Sequence changes in a nanobody directed at a DsrE/DsrF-like protein

The surface covered by the starting nanobody lay at the C-terminal end of a DsrE/DsrF-like family protein from Bacillales, where a helix leads through a short loop into a strand. All structures and outcomes here were computed, and none reflects a measured affinity. Residues are numbered sequentially along each chain rather than by an antibody scheme.

Target sequence: MHIGIMITAAPGSASLFTAERLIRAVLARQWNISLFFMDNGVQAMNRFLPLLTDGQPPSSENRLQCIVCAHNCEERGIQISSEIKAGSQADWARIVNEAERVMVFG

Starting nanobody: QVQLVESGGGSVQAGGSLRLSCAASGSTSRILNYGWFRQAPGKEREGVAALFTADGSTYYADSVKGRFTVSLDNAKNTVYLQMNSLKPEDTALYYCAAYVRIGSSGGVSEYTKYWGQGTQVTVSA

Predicted complex (target, then binder):
Amino acid sequence: MHIGIMITAAPGSASLFTAERLIRAVLARQWNISLFFMDNGVQAMNRFLPLLTDGQPPSSENRLQCIVCAHNCEERGIQISSEIKAGSQADWARIVNEAERVMVFG
Amino acid sequence: QVQLVESGGGSVQAGGSLRLSCAASGSTSRILNYGWFRQAPGKEREGVAALFTADGSTYYADSVKGRFTVSLDNAKNTVYLQMNSLKPEDTALYYCAAYVRIGSSGGVSEYTKYWGQGTQVTVSA
């Protein structure tokens, strides 16, 4: 199962708590997630870093991919963490094409 | 909710062209994107092309880039796949798919993929 997730919600939005809980549940089931940050959501990317470095499941595969819109980061003066791929809407298009389910957290 | 019907498949010699159509009906205003997929005998289904309805942006698999073009006629809710310079390796059952919004609440939107029945493309050497 591959789930695509877009985050556009700013830090402090209630939907970010829901997204984090969903991602943890999906990873516990050994499903794949592609997580894409854009617009005001780029401000939230560092909140999700523990899921990449600390909270990985014991499975043999890294099932969480994180990508952030580089243009939106530049507009806001935000430096992209080394754990997160700098990308664009072309990466989101690929995620949507590959995933079985897509969710947008705004 | 959304029904997708492909047409335009057939047999053609290598180097030829075909144009596939996918007519969408139902709740078409909720479609995020259209995708073309194909499955050759004994192989997994693979994504070939996609078109996003909001801005018309497109995506192509490397194996078809430069040869295939996806387009949308909004008035007819019909997405097309123009296939040029066809090769025997393009022989497959071609599917249309659409991501459709199935829910929206509390700042969260959910989309799922709907599939057509497929149309056969056969390319002879």
């Amino acid at each position: 199962m591959h789930i695509g997730i877009m985050i556009t919600a700013a830090p402090g939005s209630a939907s970010l708590f829901t997204a984090e809980r969903l991602i943890r549940a999906v990873l516990a089931r050994q499903w794949n997630i592609s997580l894409f940050f854009m617009d005001n959501g780029v401000q939230a990317m560092n909140r999700f870093l523990p899921l990449l470095t600390d909270g990985q499941p014991p499975s043999s595969e890294n099932r969480l991919q994180c990508i952030v819109c580089a243009h939106n980061c530049e507009e806001r003066g935000i430096q992209i963490s080394s754990e997160i791929k700098a990308g664009s809407q072309a990466d989101w298009a690929r995620i949507v094409n590959e995933a079985e389910r897509v969710m947008v957290f705004g | 909710q959304v029904q997708l019907v492909e047409s335009g498949g057939g047999s053609v010699q290598a180097g030829g062209s075909l144009r596939l159509s996918c007519a969408a009906s139902g709740s078409t205003s909720r479609i995020l994107n259209y995708g073309w997929f194909r499955q050759a005998p004994g192989k997994e289904r693979e994504g070939v092309a996609a078109l996003f309805t909001a801005d018309g942006s497109t995506y192509y698999a490397d194996s078809v880039k430069g040869r295939f073009t996806v387009s949308l006629d909004n008035a007819k809710n019909t997405v097309y796949l123009q296939m040029n310079s066809l090769k025997p390796e393009d022989t497959a059952l071609y599917y249309c798919a659409a991501y459709v919004r199935i829910g929206s609440s509390g700042g969260v939107s959910e989309y799922t993929k709907y599939w057509g029945q497929g149309t056969q493309v056969t390319v002879s050497a």

The starting design served as the first running best, and each variant was made from, and compared with, the running best of the time.

1. Y111S+T112V altered CDR3, where Tyr111 packed against target Val102 and Val104 and formed a backbone hydrogen bond with the former, while Thr112 grazed target Glu100 and Arg101. Following these changes, the binder was predicted to bind far less tightly. No reliable pose emerged. Losing the aromatic ring over two valines was a plausible cause, though neither change was tested alone.

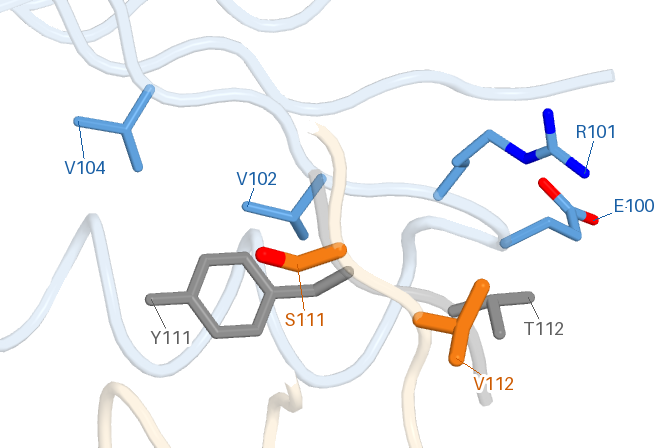
Y111S+T112V near target Glu100, Arg101, Val102 and Val104, with old side chains gray, new ones orange and target residues blue. In every panel, a dashed line is a polar contact in that particular model; the text follows the consensus of the predictions, so the two can differ.

2. Y59R replaced a CDR2 tyrosine that rested on Ala93 of the target helix. It greatly weakened predicted binding, and the binder could not be placed with confidence. A flexible, charged side chain was probably a poor cover for this small nonpolar residue.

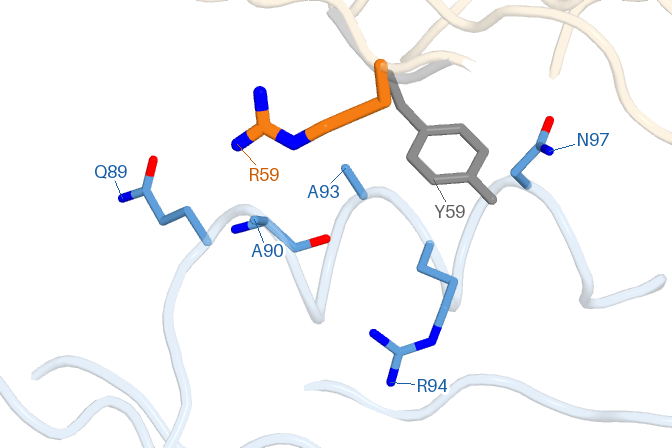
Y59R, laid onto the earlier pose, with target Gln89, Ala90, Ala93, Arg94 and Asn97.

3. I102L changed a CDR3 isoleucine that only brushed target Arg101. Relative to the running best, the variant showed a gain in predicted affinity and was carried forward. The leucine made no lasting contact, but binder Asn33 and Ser57 now met target Val96 and Gln89, respectively, while binder Glu110 stopped packing against target Arg101. The benefit may have been indirect, through loop shape.

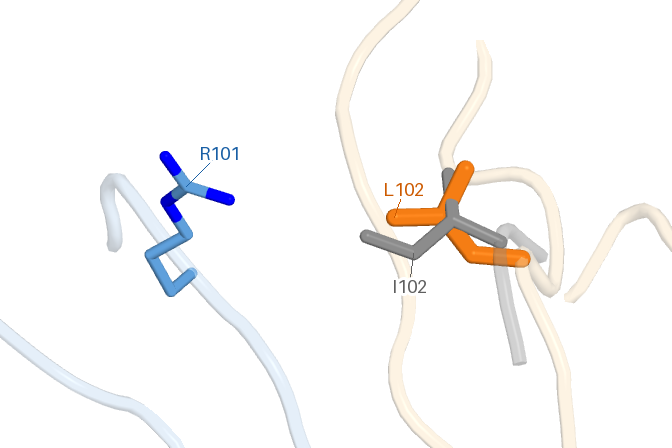
I102L beside target Arg101.

4. D55Q removed a CDR2 aspartate in marginal contact with target Gln89. This variant was expected to bind about as well and was not retained. The glutamine stayed clear of the target, and contacts elsewhere were both gained and lost, suggesting a peripheral position.

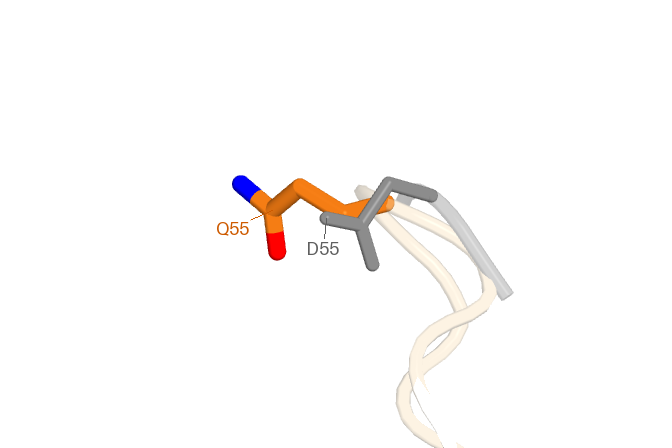
D55Q, with the old binder laid onto the new pose and no target residue close enough to draw.

5. L32I+E110V changed Leu32 of CDR1, which packed against target Trp92, and Glu110 of CDR3, which skimmed target residues 101 to 103. The predicted outcome was far worse, without a credible pose. Altered branching beside the tryptophan or loss of the acid near target Arg101 could have been responsible.

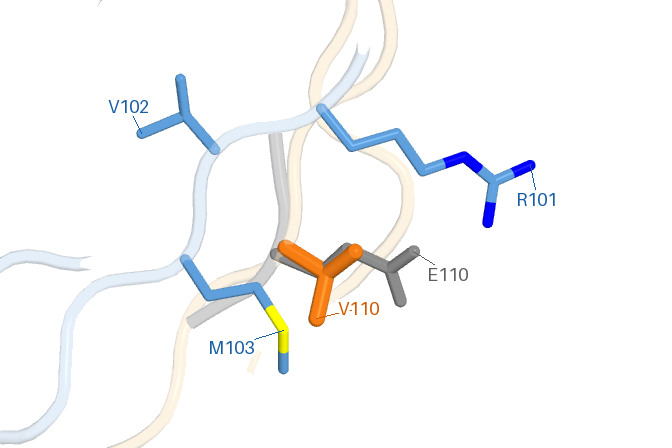
E110V with target Arg101, Val102 and Met103.

6. L32Y placed a tyrosine at the leucine touching target Trp92. With this change, the binder was predicted to bind more tightly, and it became the running best. Tyr32 hydrogen-bonded to the tryptophan, binder Phe52 gained packing on target Ala93 and Val96, and binder Tyr59 shifted from target Arg94 toward Gln89. A ring with a polar tip apparently suited this largely nonpolar site by adding a bond unavailable to leucine.

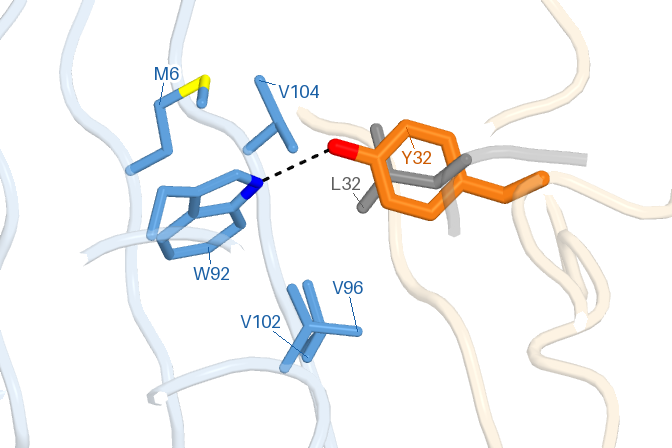
L32Y with target Met6, Trp92, Val96, Val102 and Val104.

7. S109G+E110R altered Ser109, whose backbone bonded to that of target Val104, and Glu110, then in a salt bridge with target Arg101. The pair sharply weakened computed binding and left no dependable pose. Two facing arginines would repel, and glycine might loosen the paired backbone; either could explain the result.

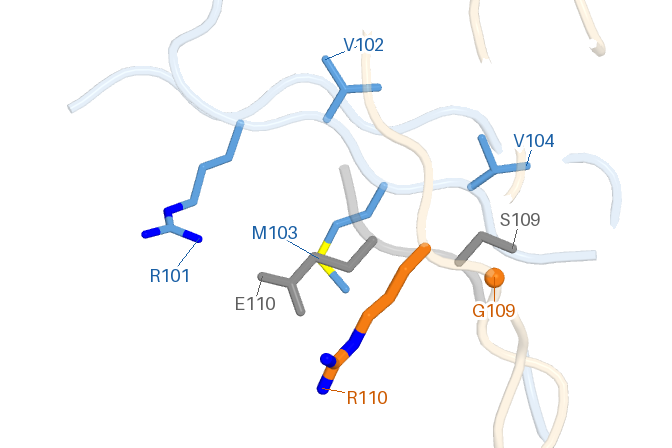
S109G+E110R with target Arg101, Val102, Met103 and Val104.

8. F52D+E110D replaced Phe52 of CDR2, which covered target Trp92, Ala93 and Val96, and shortened the glutamate paired with target Arg101. Against the running best, the variant showed a large loss of predicted affinity, and its placement was uncertain. Burying a charge on this hydrophobic patch seemed the likelier cost, although the shorter acid at binder position 110 may also have contributed.

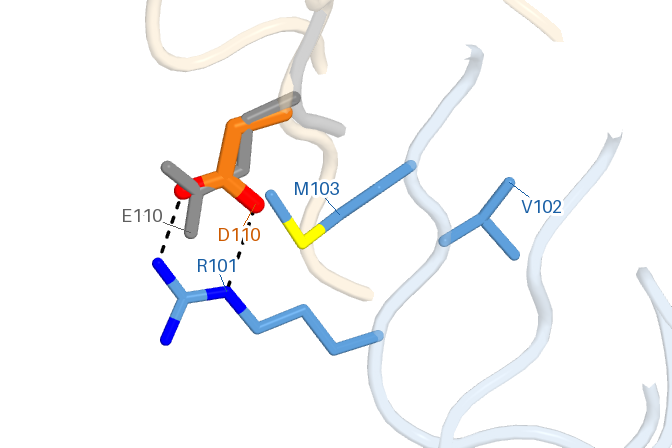
E110D with target Arg101, Val102 and Met103.

9. F52M+V108L changed the same phenylalanine together with Val108 of CDR3, which lay against target Phe105. This variant was expected to bind less well. Met52 kept target Ala93 and Val96 but lost Trp92, while Leu108 touched both Phe105 and Met103 of the target. Binder Tyr59 also slipped from target Gln89 and Ala90 toward Arg94. Poorer coverage of the helix may have outweighed the added strand contact.

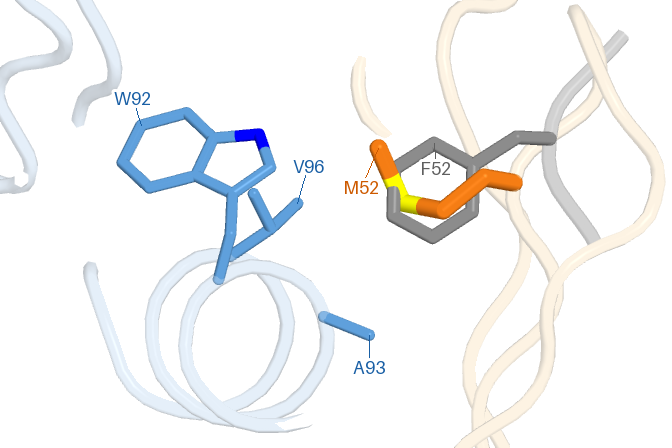
F52M with target Trp92, Ala93 and Val96.

10. F52P changed only the phenylalanine lying over target Trp92, Ala93 and Val96. The prediction was much poorer binding, with no trustworthy pose. Proline lacks the reach of an aromatic side chain and constrains the backbone, so it probably left the patch uncovered or distorted CDR2.

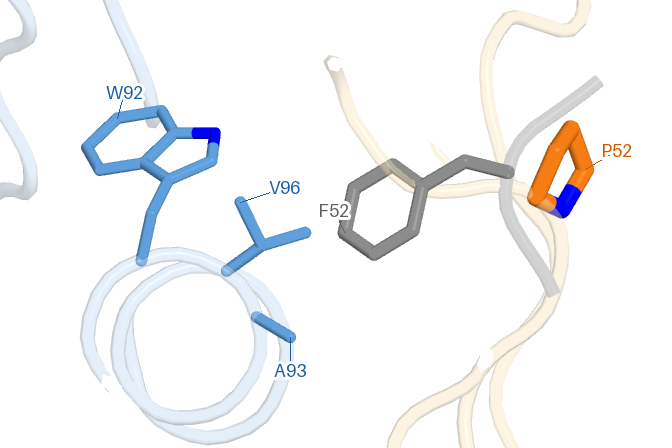
F52P with target Trp92, Ala93 and Val96.

11. S57G removed a CDR2 side chain that by then had no stable target contact. Following the change, the binder was predicted to bind about as tightly, and the serine was kept. Glycine made no contact either, consistent with a position outside the interface.

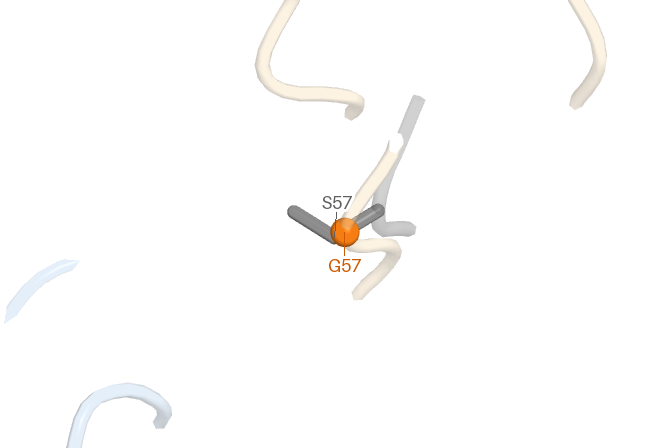
S57G, with no target residue close enough to draw.

12. Y32N+V108P replaced the tyrosine bonded to target Trp92 and the valine against target Phe105. Together they severely weakened predicted binding, and no convincing pose was found. Asparagine may have been too short to reach the tryptophan, and proline may have disrupted the adjacent backbone pairing.

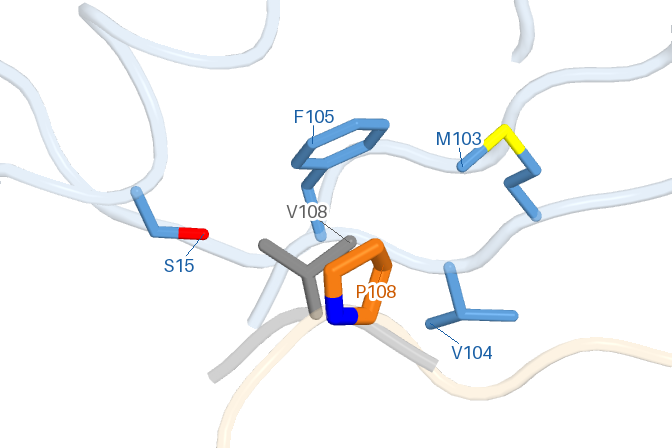
V108P with target Ser15, Met103, Val104 and Phe105.

13. Y99V+S109K changed two CDR3 residues. Tyr99 touched target Val96, Glu100, Arg101 and Val102 and hydrogen-bonded to the backbone of target Val96 and Ala99; Ser109 paired with target Val104. Compared with the running best, the variant gained predicted affinity and was adopted. Binder Val99 touched only target Val96, Lys109 preserved the backbone pairing, and binder Lys113 gained a bond to the backbone of target Val96. The smaller residue may have relieved crowding, but neither change could be credited alone.

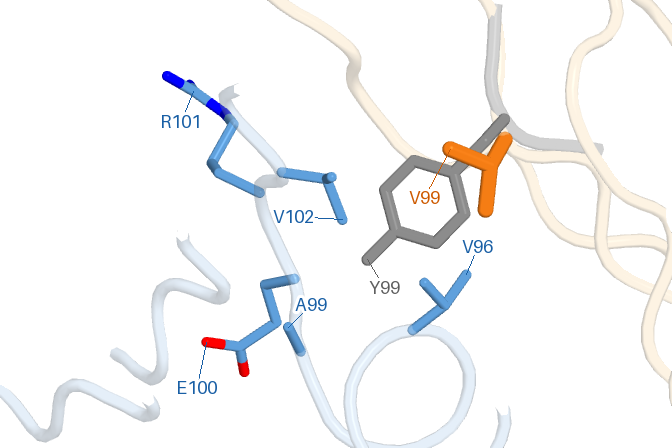
Y99V with target Val96, Ala99, Glu100, Arg101 and Val102.

14. N33F enlarged a CDR1 residue that packed against target Val96. This variant was expected to bind about equally and was set aside. Phe33 reached target Ala93, Val96 and Asn97, but binder Phe52 lost its contact with that valine, so the two rings may simply have traded surface.

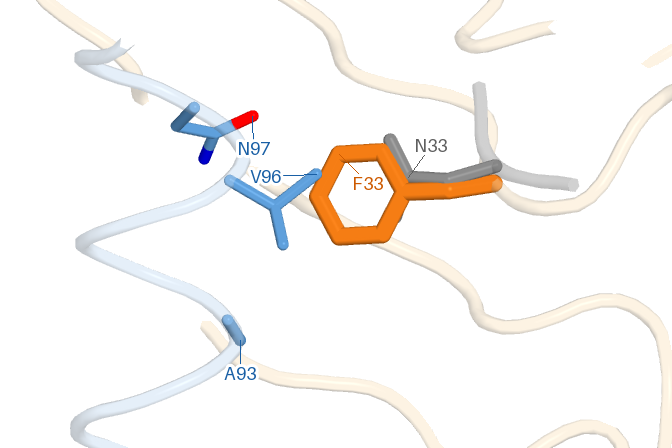
N33F with target Ala93, Val96 and Asn97.

15. T58A+G103S changed Thr58 in CDR2 and Gly103 in CDR3, neither in steady contact with the target. The predicted outcome was better, and both changes were carried forward. Neither new residue engaged the target consistently, so the contacts did not explain the gain.

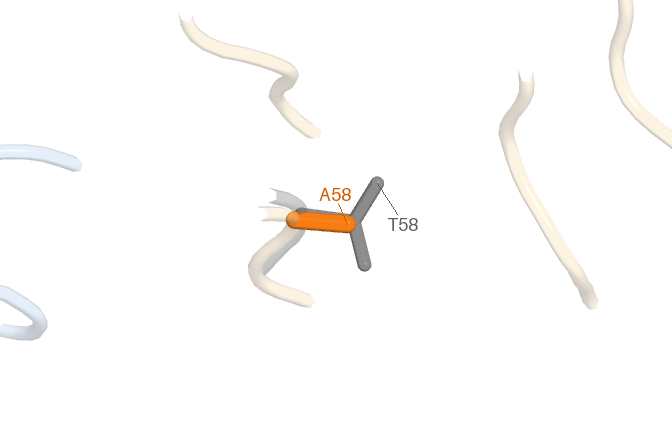
T58A, with no target residue close enough to draw.

16. N33A trimmed the asparagine lying against target Val96. After this change, the binder was predicted to bind about as tightly, and the running best stood. Ala33 only grazed the valine, while the backbone of binder Ala49 bonded to target Asn97. The asparagine's packing seemed dispensable.

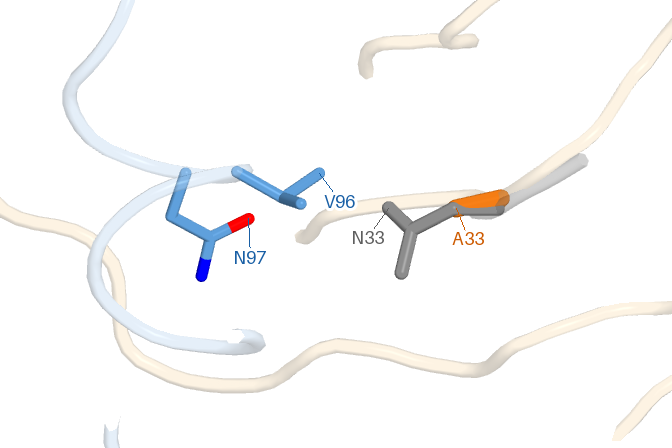
N33A with target Val96 and Asn97.

17. T28V changed a CDR1 threonine with no persistent target contact. It had no clear effect on computed binding and was not kept. The valine also remained off the interface, and binder Lys113 ceased packing against target Asn97 without evident cost.

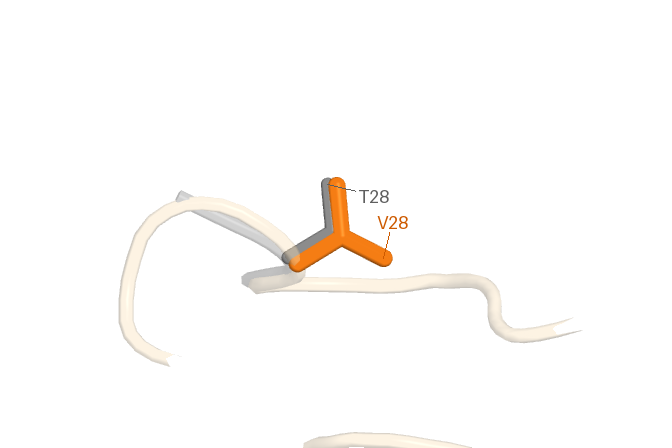
T28V, with no target residue close enough to draw.

18. N33S put a smaller polar residue in place of the asparagine on target Val96. Relative to the running best, predicted affinity was essentially unchanged, and the asparagine stayed. Ser33 made only slight contact with the valine. Since large and small residues fared alike, this position apparently contributed little.

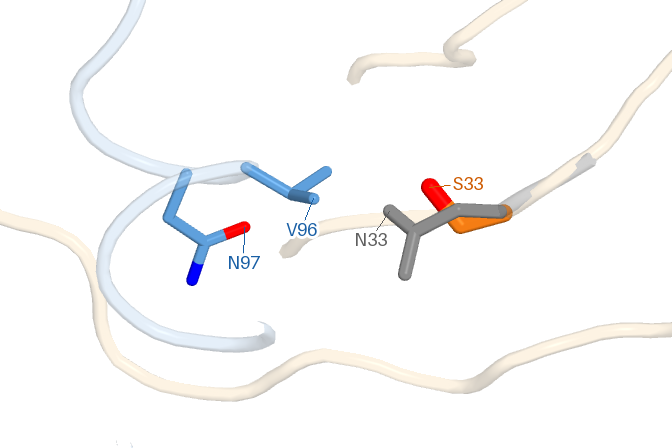
N33S with target Val96 and Asn97.

The best design overall was variant 15, carrying L32Y+T58A+Y99V+I102L+G103S+S109K. Its interface was modelled with confidence, and its predicted binding was far better than that of the starting nanobody.

Final nanobody: QVQLVESGGGSVQAGGSLRLSCAASGSTSRIYNYGWFRQAPGKEREGVAALFTADGSAYYADSVKGRFTVSLDNAKNTVYLQMNSLKPEDTALYYCAAVVRLSSSGGVKEYTKYWGQGTQVTVSA

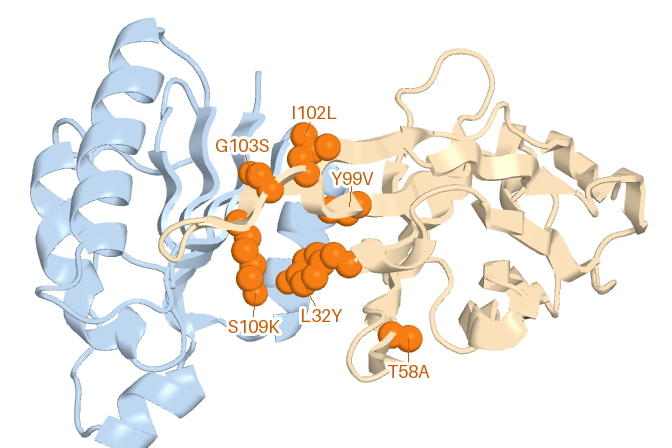
The final complex, with the target pale blue, the binder pale orange and side chains differing from the start as orange spheres.

On the target helix, the predictions favored aromatic binder residues: Tyr32 hydrogen-bonded to Trp92, Phe52 across Trp92, Ala93 and Val96, and Tyr59 over Gln89, Ala90 and Ala93. Binder Phe37 met target Asn97, and binder Lys113 bonded to the backbone at the helix end, although neither was varied. A small hydrophobic residue sufficed at binder position 99, at least alongside Lys109.

Along the target strand, the favored designs paired the backbones of binder residues 107, 109 and 111 with target Gly106, Val104 and Val102, respectively. They kept binder Val108 on target Phe105, Tyr111 over the two valines, and Glu110 near target Arg101 and Met103. Every replacement at 108, 110 or 111 fared worse, but always alongside another change, so these preferences remained tentative. Binder positions 28, 33, 55 and 57 tolerated the substitutions tried. The predictions argued most directly against proline at binder position 52 and arginine at 59, and more cautiously against a charge at 52, a small residue at 111, or proline and glycine at 108 and 109, respectively.